Researcher: The target is a STAS/SEC14 domain-containing protein from Cytophagales, possibly just one domain of it.

Target sequence: MKESVFENEFVESFVDQEKGIYCYYWKSANRAMTPEQYQAEITRQANYILQFKPKFVLVDFRASGFIIDPDLQGFVTQSLFQNLINVGTQKLAIIQTEDYILQLSVIQTVNEQKNTQYITQYFSSVEEAEEWFKDKP

The starting design is a 68-residue minibinder: QSLINLSPGERERVEAESKDLMRRQFGGSKILDVEKFDFSKLNDDELMYLLVFLRKKQAKIDAEEQNQ

Predicted complex (target, then binder):
Amino acid sequence: MKESVFENEFVESFVDQEKGIYCYYWKSANRAMTPEQYQAEITRQANYILQFKPKFVLVDFRASGFIIDPDLQGFVTQSLFQNLINVGTQKLAIIQTEDYILQLSVIQTVNEQKNTQYITQYFSSVEEAEEWFKDKP
Amino acid sequence: QSLINLSPGERERVEAESKDLMRRQFGGSKILDVEKFDFSKLNDDELMYLLVFLRKKQAKIDAEEQNQ
Repeated sequence: MKESVFENEFVESFVDQEKGIYCYYWKSANRAMTPEQYQAEITRQANYILQFKPKFVLVDFRASGFIIDPDLQGFVTQSLFQNLINVGTQKLAIIQTEDYILQLSVIQTVNEQKNTQYITQYFSSVEEAEEWFKDKP
Repeated sequence: QSLINLSPGERERVEAESKDLMRRQFGGSKILDVEKFDFSKLNDDELMYLLVFLRKKQAKIDAEEQNQ
């Protein structure tokens, strides 16, 4: 059962501990974040990943309006993606946005983390990603 | 609202540079097919923003490679 973990004006997150899924959903208000606010939200999600040690992580960018500047991409890899490695996460699902430039910034960020043990895939819907989590590696 | 107005020749050159940078940054990607990227869906402001964004990423990649 999915349980609420955190919500503010920028993001909402849930955990399903039986399935080992941690997920967070960006909200459209995130378009107004400063770089410092973005870093604070990424740090929060990185800390939840350490806490829950999820087998699977889902990030939903469909409502996101925040383009990840190249200077911030390194922060994401060094904090959140490194924590995925450290806790043994197996799969990262990204629900992609239709915003061309924003989606490129997400792909740039994901690609910056090299030699990971987790597999990343992109989806159009949460339902598709959750089916993929059921697939054997 | 568009603030940039590229001539057809200027737009062609910006698209070519953008595509070259995308090939360098995403050429091995299974996720993005650079050759199928549809620039016609971007207005001039968005296209120039994309170019600046790609240049900034490339400069960071180049700097990191010099430090290894």

How does it sit?

Modeller: The structures and outcomes here are all computed predictions, with no experimental confirmation. The binder's first helix and the following loop lie against the target's Tyr100, Leu104, Ile107, Gln108 and Tyr122. Its second helix covers target Ile101 and the stretch from Ile67 to Gln73, with lysines reaching acidic side chains nearby.

Researcher: Each round mutates the parent, meaning the best design so far. We begin with Tyr49 to Met. This second-helix tyrosine rests against target Ile67 and Ile101. Is the variant predicted to be the better binder?

Modeller: No, it is predicted to be comparable, so the parent stays. Methionine keeps Ile101 but loses Ile67, and binder Met22 slips off target Leu104. A flexible hydrophobic chain seems an adequate substitute for the ring.

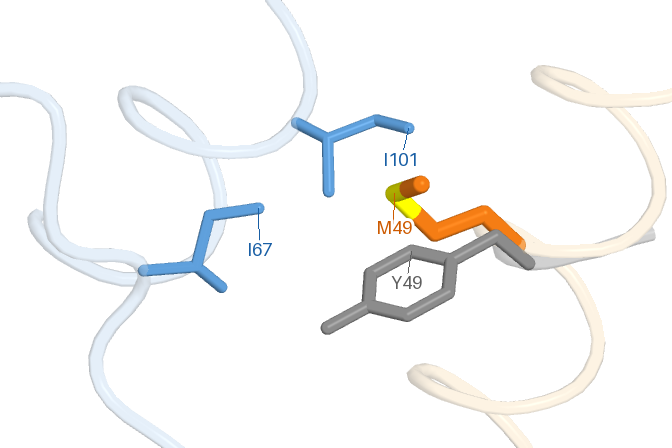
Tyr49 to Met beside target Ile67 and Ile101, with the old side chain gray, the new one orange and target residues blue. Each close-up shows one of several predicted models, with close polar atoms joined by dashes; a bond that most other predictions lack is treated as absent in the text.

Researcher: Next is Glu64 to Asp. Late in the second helix, this glutamate lies near another negative charge, target Glu112. Is the variant expected to bind more strongly?

Modeller: No, the prediction is equivalent, and Glu64 stays. The shorter aspartate has no consistent target contact, so the repulsion it avoids was probably minor.

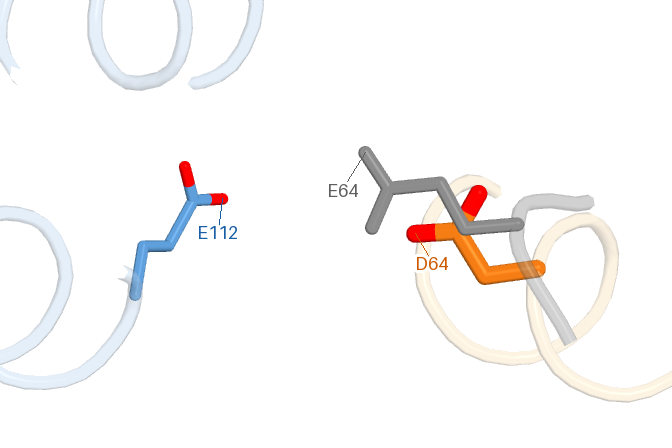
Glu64 to Asp, with target Glu112.

Researcher: Gln25, in the first helix, hydrogen-bonds to target Gln108. Which way, if any, would Gln25 to Leu move predicted binding?

Modeller: Downward, so we keep the glutamine. The variant's placement is too uncertain to read contacts from. Leucine cannot hydrogen-bond through its side chain, which may leave the target's amide without a partner.

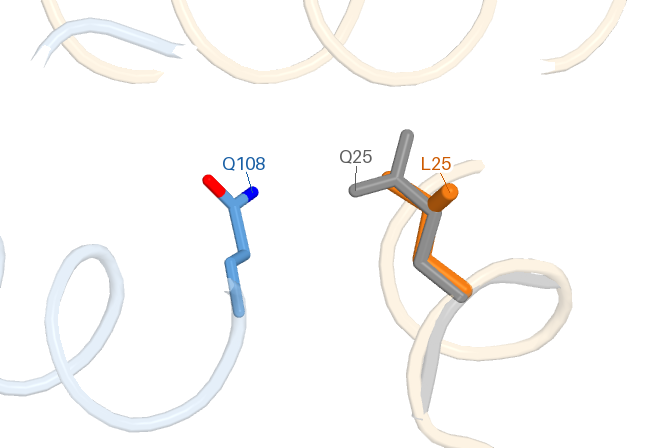
Gln25 to Leu near target Gln108, with the variant laid onto the parent's pose.

Researcher: Glu46, in the second helix, only grazes target Ile101. Is Glu46 to Gln predicted to give a better binder?

Modeller: Yes, predicted much better, and it becomes the parent. Glutamine also just brushes Ile101, so contacts don't explain the gain. It has nearly the same shape without the charge, and burying even part of a charge beside a hydrophobic surface can be costly. That is one possible reason.

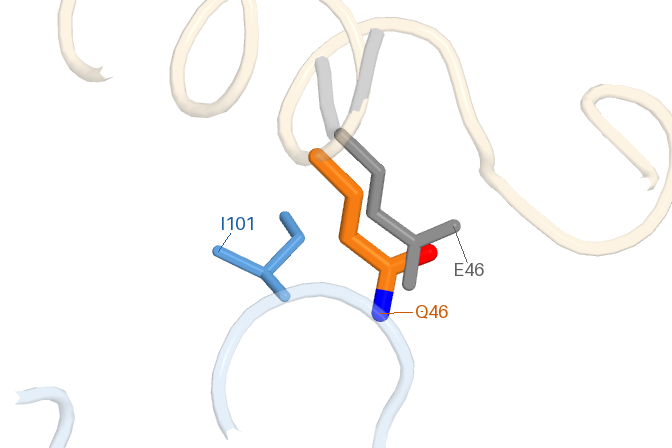
Glu46 to Gln, with target Ile101.

Researcher: Ile31, in the loop, leans on target Tyr122. Does Ile31 to Val bind more strongly than the new parent in the prediction?

Modeller: Yes, it is predicted stronger, and Val31 is carried forward with Gln46. Valine touches both Tyr122 and Ile107 on the target. Being one carbon smaller may let the loop settle more comfortably.

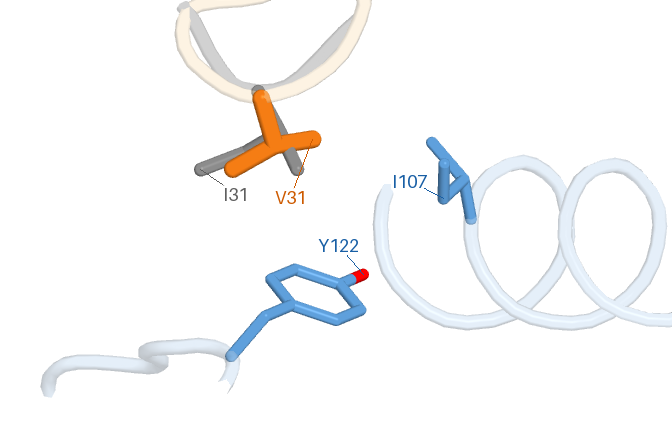
Ile31 to Val, with target Ile107 and Tyr122.

Researcher: Asp20, in the first helix, has no lasting contact with the target. Where would Asp20 to Glu take predicted binding?

Modeller: It stays put, as does the parent. Glutamate doesn't engage the target either, although binder Lys60 now touches target Asp71. Keeping the same charge away from the interface presumably changes little.

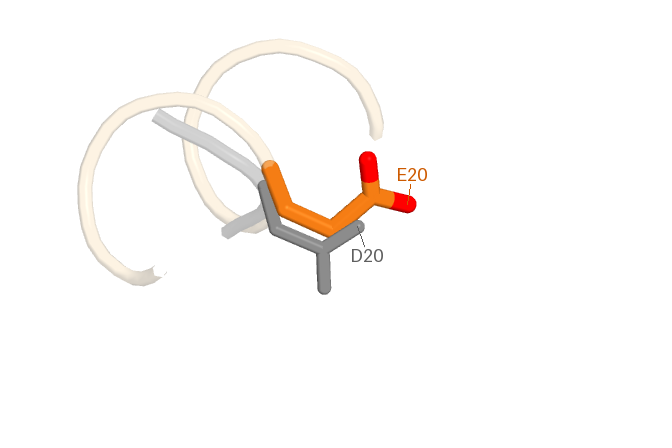
Asp20 to Glu, with no target residue close enough to draw.

Researcher: Now Lys57 to Trp. This second-helix lysine lies against target Pro70 and Gln108, hydrogen-bonds to Gln73 and forms a salt bridge with Glu112. Is the variant predicted to be better?

Modeller: No, predicted far worse, so Lys57 remains. Tryptophan touches Pro70, Gln73 and Gln108, but the hydrogen bond and salt bridge disappear, and binder Phe37 leaves target Leu104. Bulk apparently cannot replace a well-placed amino group.

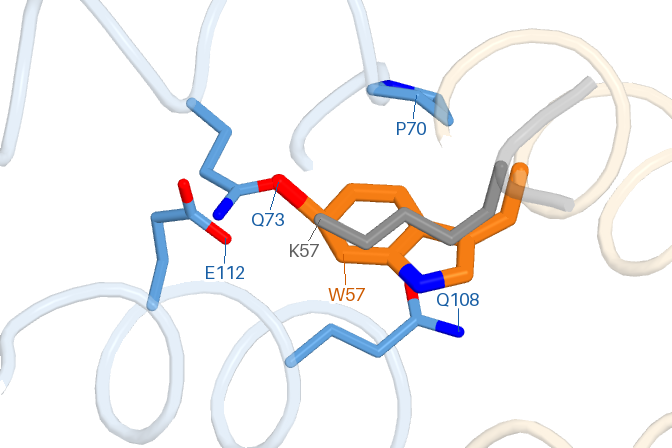
Lys57 to Trp among target Pro70, Gln73, Gln108 and Glu112.

Researcher: Glu12, in the first helix, makes no regular target contact. Is Glu12 to Ala expected to strengthen binding?

Modeller: No, it is predicted equivalent and isn't kept. Alanine suits helices and likewise stays clear of the target. Binder Phe37 loses target Leu104 here too, suggesting that this contact alone isn't decisive.

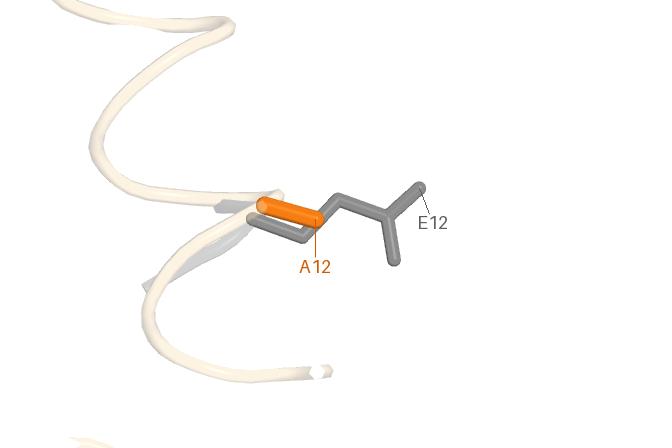
Glu12 to Ala, with no target residue near enough to show.

Researcher: What about Lys57 to Gln, again replacing the partner of target Gln73 and Glu112? In what direction would predicted binding move?

Modeller: Sharply downward, and the parent stands. Glutamine still rests on target Pro70 and Gln108 but makes neither polar link, and binder Phe37 comes off Leu104. Binder Lys60 picks up a salt bridge to Glu112 and a hydrogen bond to the Pro70 backbone, which seemingly cannot compensate. Being polar looks insufficient at position 57.

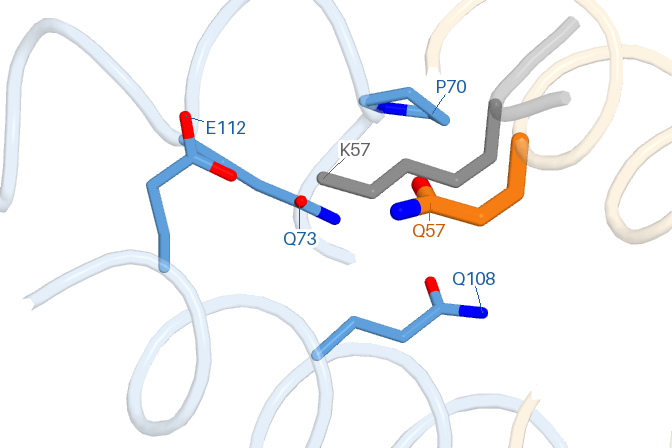
Lys57 to Gln, with target Pro70, Gln73, Gln108 and Glu112.

Researcher: Phe53, in the second helix, nestles among the parent's target contacts Ile67, Pro70, Ser105 and Gln108. Is Phe53 to Glu predicted to make a better binder?

Modeller: No, predicted far worse, so we keep phenylalanine. No reliable pose emerges. The likely trouble is that a large nonpolar ring gives way to a charge in a sheltered spot, where it would be poorly hydrated.

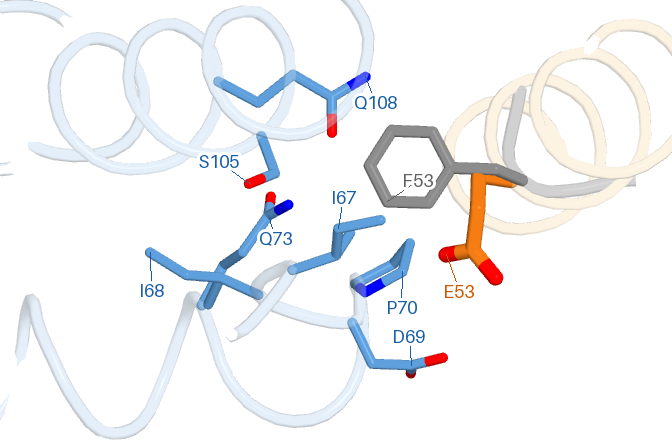
Phe53 to Glu laid onto the parent's pose, with target Ile67, Ile68, Asp69, Pro70, Gln73, Ser105 and Gln108.

Researcher: Gln46 to Glu restores the original residue, now alongside Val31. The glutamine just skims target Ile101. Is the variant stronger in the prediction?

Modeller: No, predicted weaker, so Gln46 stays. Glutamate skims Ile101 too, while binder Phe37 loses target Leu104 and binder Glu64 moves away from target Glu112. Those shifts explain little, but the neutral amide is now favored with either residue at position 31.

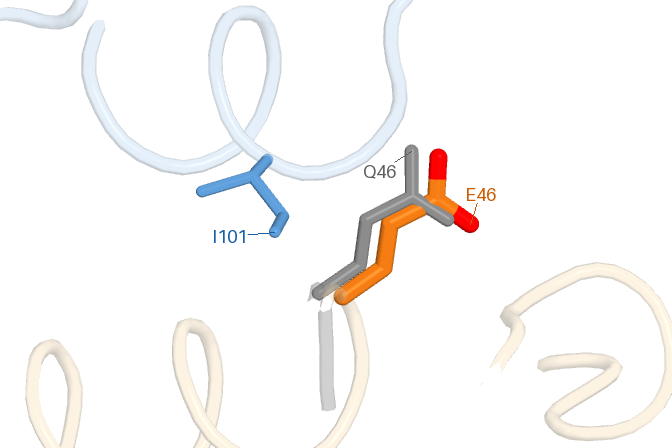
Gln46 to Glu, with target Ile101.

Researcher: Val31 sits against target Ile107 and Tyr122. Which way would Val31 to Gly shift predicted binding?

Modeller: Neither way, and valine is retained. Glycine hardly reaches either residue, but its neighbors engage. Binder Ser29 hydrogen-bonds to target Asn111, and binder Lys30 bonds to the backbone of target Thr120 and lies against Tyr122. These contacts may offset the missing side chain.

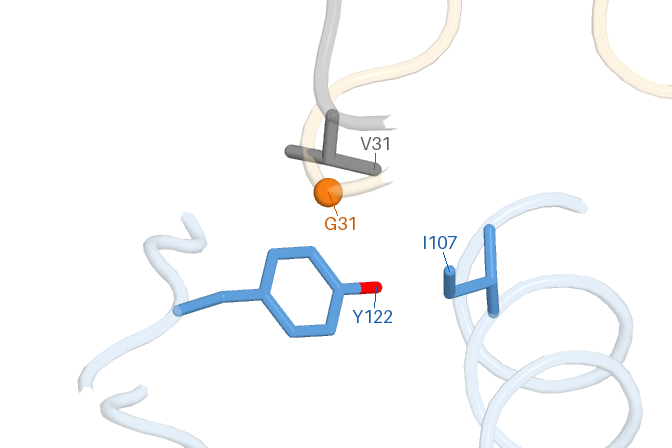
Val31 to Gly, with target Ile107 and Tyr122.

Researcher: And Val31 to Ala, facing the same target pair? Is that predicted to be the better binder?

Modeller: No, predicted comparable, so the parent is unchanged. Alanine contacts both Ile107 and Tyr122, while binder Phe37 loses target Leu104. A methyl group appears to be enough here.

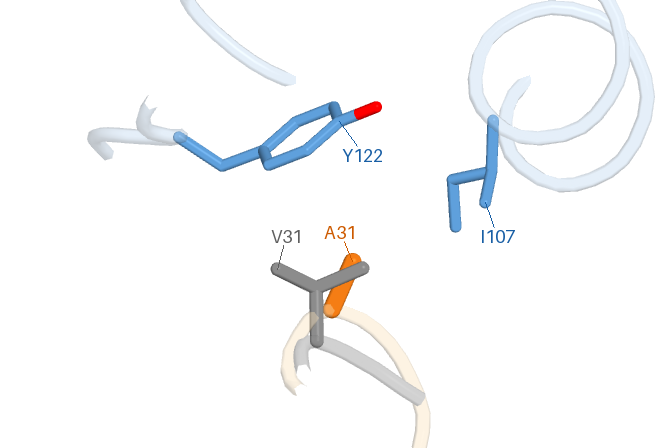
Val31 to Ala, with target Ile107 and Tyr122.

Researcher: Phe37, in the loop, spans target Tyr100 and Leu104. Is Phe37 to Ile expected to bind more strongly?

Modeller: No, predicted weaker, and Phe37 stays. Isoleucine touches only Tyr100, and binder Lys41 loses its contact with that tyrosine. Since the Leu104 contact also vanishes in comparable variants, the cost more likely comes from losing the flat ring and its support for the loop around Tyr100.

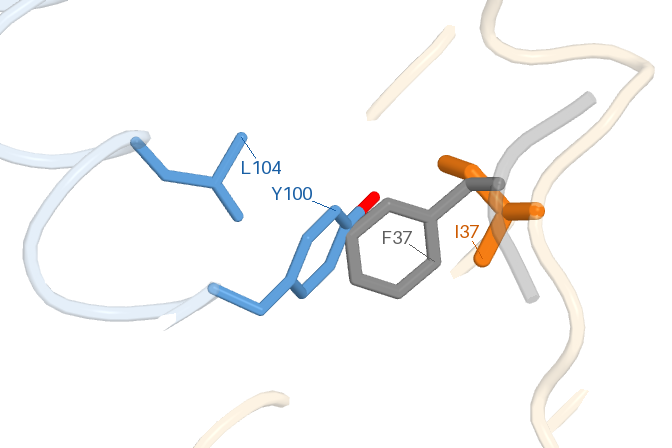
Phe37 to Ile, with target Tyr100 and Leu104.

Researcher: Phe26, in the first helix, fits against target Leu104, Ile107 and Gln108. How would Phe26 to Tyr move predicted binding, if at all?

Modeller: Steeply downward, so it isn't adopted. The variant has no dependable pose, which leaves the cause uncertain. Tyrosine adds only a hydroxyl, but a snug, largely hydrophobic site may offer it neither room nor a hydrogen-bond partner.

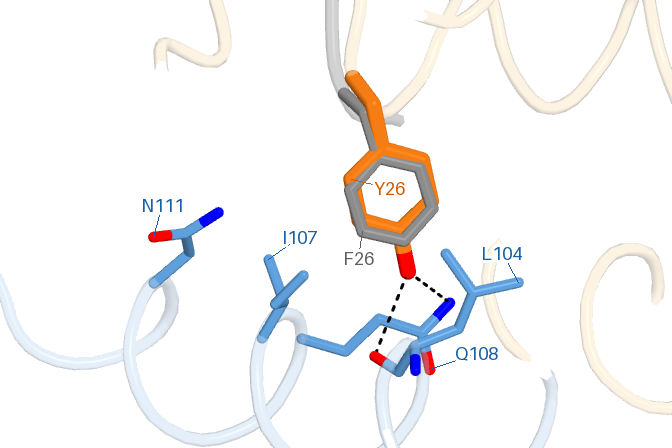
Phe26 to Tyr, with target Leu104, Ile107, Gln108 and Asn111.

Researcher: Back at the loop residue touching target Ile107 and Tyr122, is Val31 to Leu predicted to be better?

Modeller: No, predicted far worse, and valine stays. Leucine touches the same residues, so the contacts alone don't account for it. Glycine, alanine and valine all do similarly, while isoleucine trails valine, which suggests limited space. Leucine branches farther from the backbone and may crowd the site most.

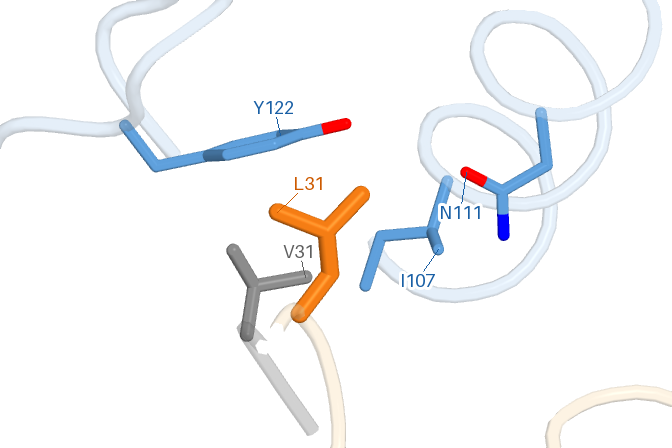
Val31 to Leu, with target Ile107, Asn111 and Tyr122.

Researcher: Then Lys57 to Arg, at the lysine linking target Gln73 and Glu112. Is the variant a stronger binder in the prediction?

Modeller: No, predicted much weaker, so lysine remains. The complex is too uncertain to assign contacts. Arginine keeps the positive charge, so charge alone seems insufficient. Its broad guanidinium group may not fit where lysine's compact tip does.

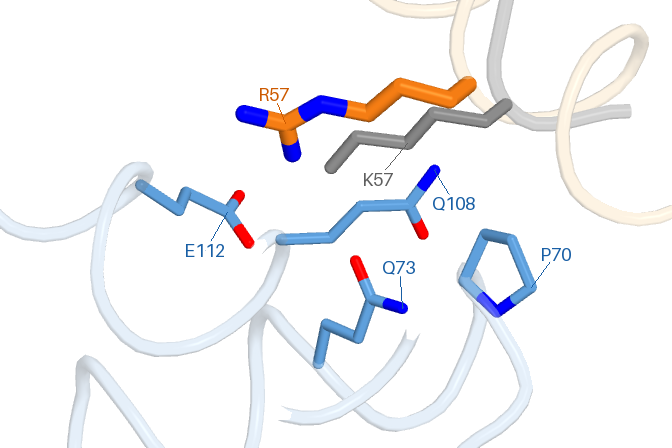
Lys57 to Arg, with target Pro70, Gln73, Gln108 and Glu112.

Researcher: Lys56, in the second helix, lies against target Asp69 and Pro70 and forms salt bridges with Asp69 and Asp71. Where would Lys56 to His send predicted binding?

Modeller: It holds level, so Lys56 stays. Histidine keeps Pro70 and hydrogen-bonds to Asp71, but both salt bridges go. They may be exposed enough to water that a hydrogen bond serves about as well.

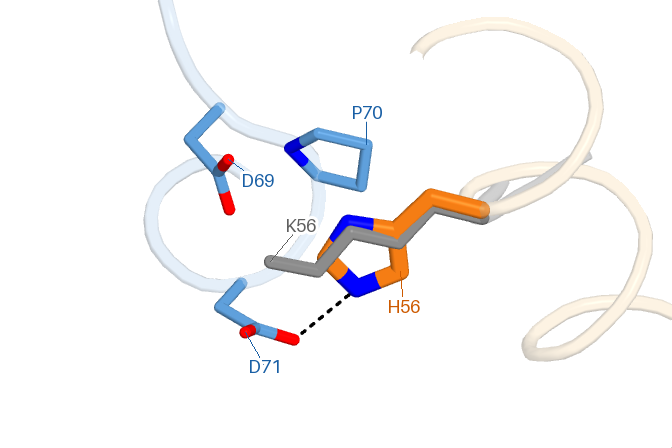
Lys56 to His, with target Asp69, Pro70 and Asp71.

Researcher: Which design is best overall?

Modeller: The one combining Glu46 to Gln with Ile31 to Val. It is predicted to bind far better than the start, with a confidently modelled interface.

Its sequence is: QSLINLSPGERERVEAESKDLMRRQFGGSKVLDVEKFDFSKLNDDQLMYLLVFLRKKQAKIDAEEQNQ

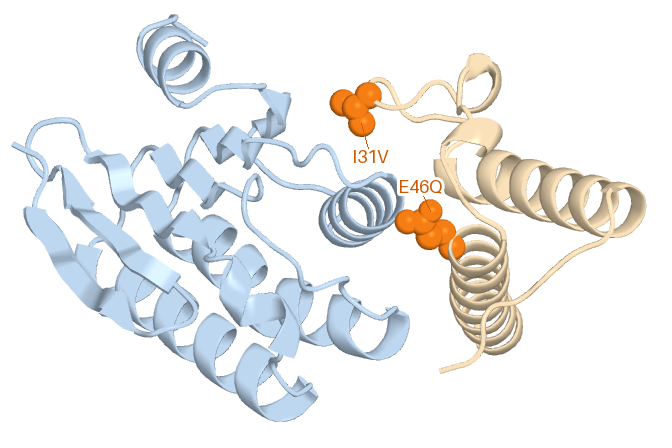
The whole final complex, with the target pale blue, the binder pale orange and side chains that differ from the start as orange spheres.

Researcher: So what does this target want from a binder?

Modeller: The predictions favor phenylalanines at binder positions 26, 37 and 53, covering the target's surface from Tyr100 to Gln108 and around Pro70. They favor Gln25 as the partner for target Gln108, and specifically lysine at 57 to reach target Gln73 and Glu112. Position 46 does better with neutral glutamine beside target Ile101, and position 31 with valine or something smaller against target Ile107 and Tyr122. Positions 12, 20, 49, 56 and 64 each tolerate the one substitution tried.

They disfavor glutamate at 46 or 53, leucine at 25, larger side chains at 31, isoleucine at 37 and an added hydroxyl at 26. At 57, even arginine's matching charge is predicted to be a poor substitute for lysine.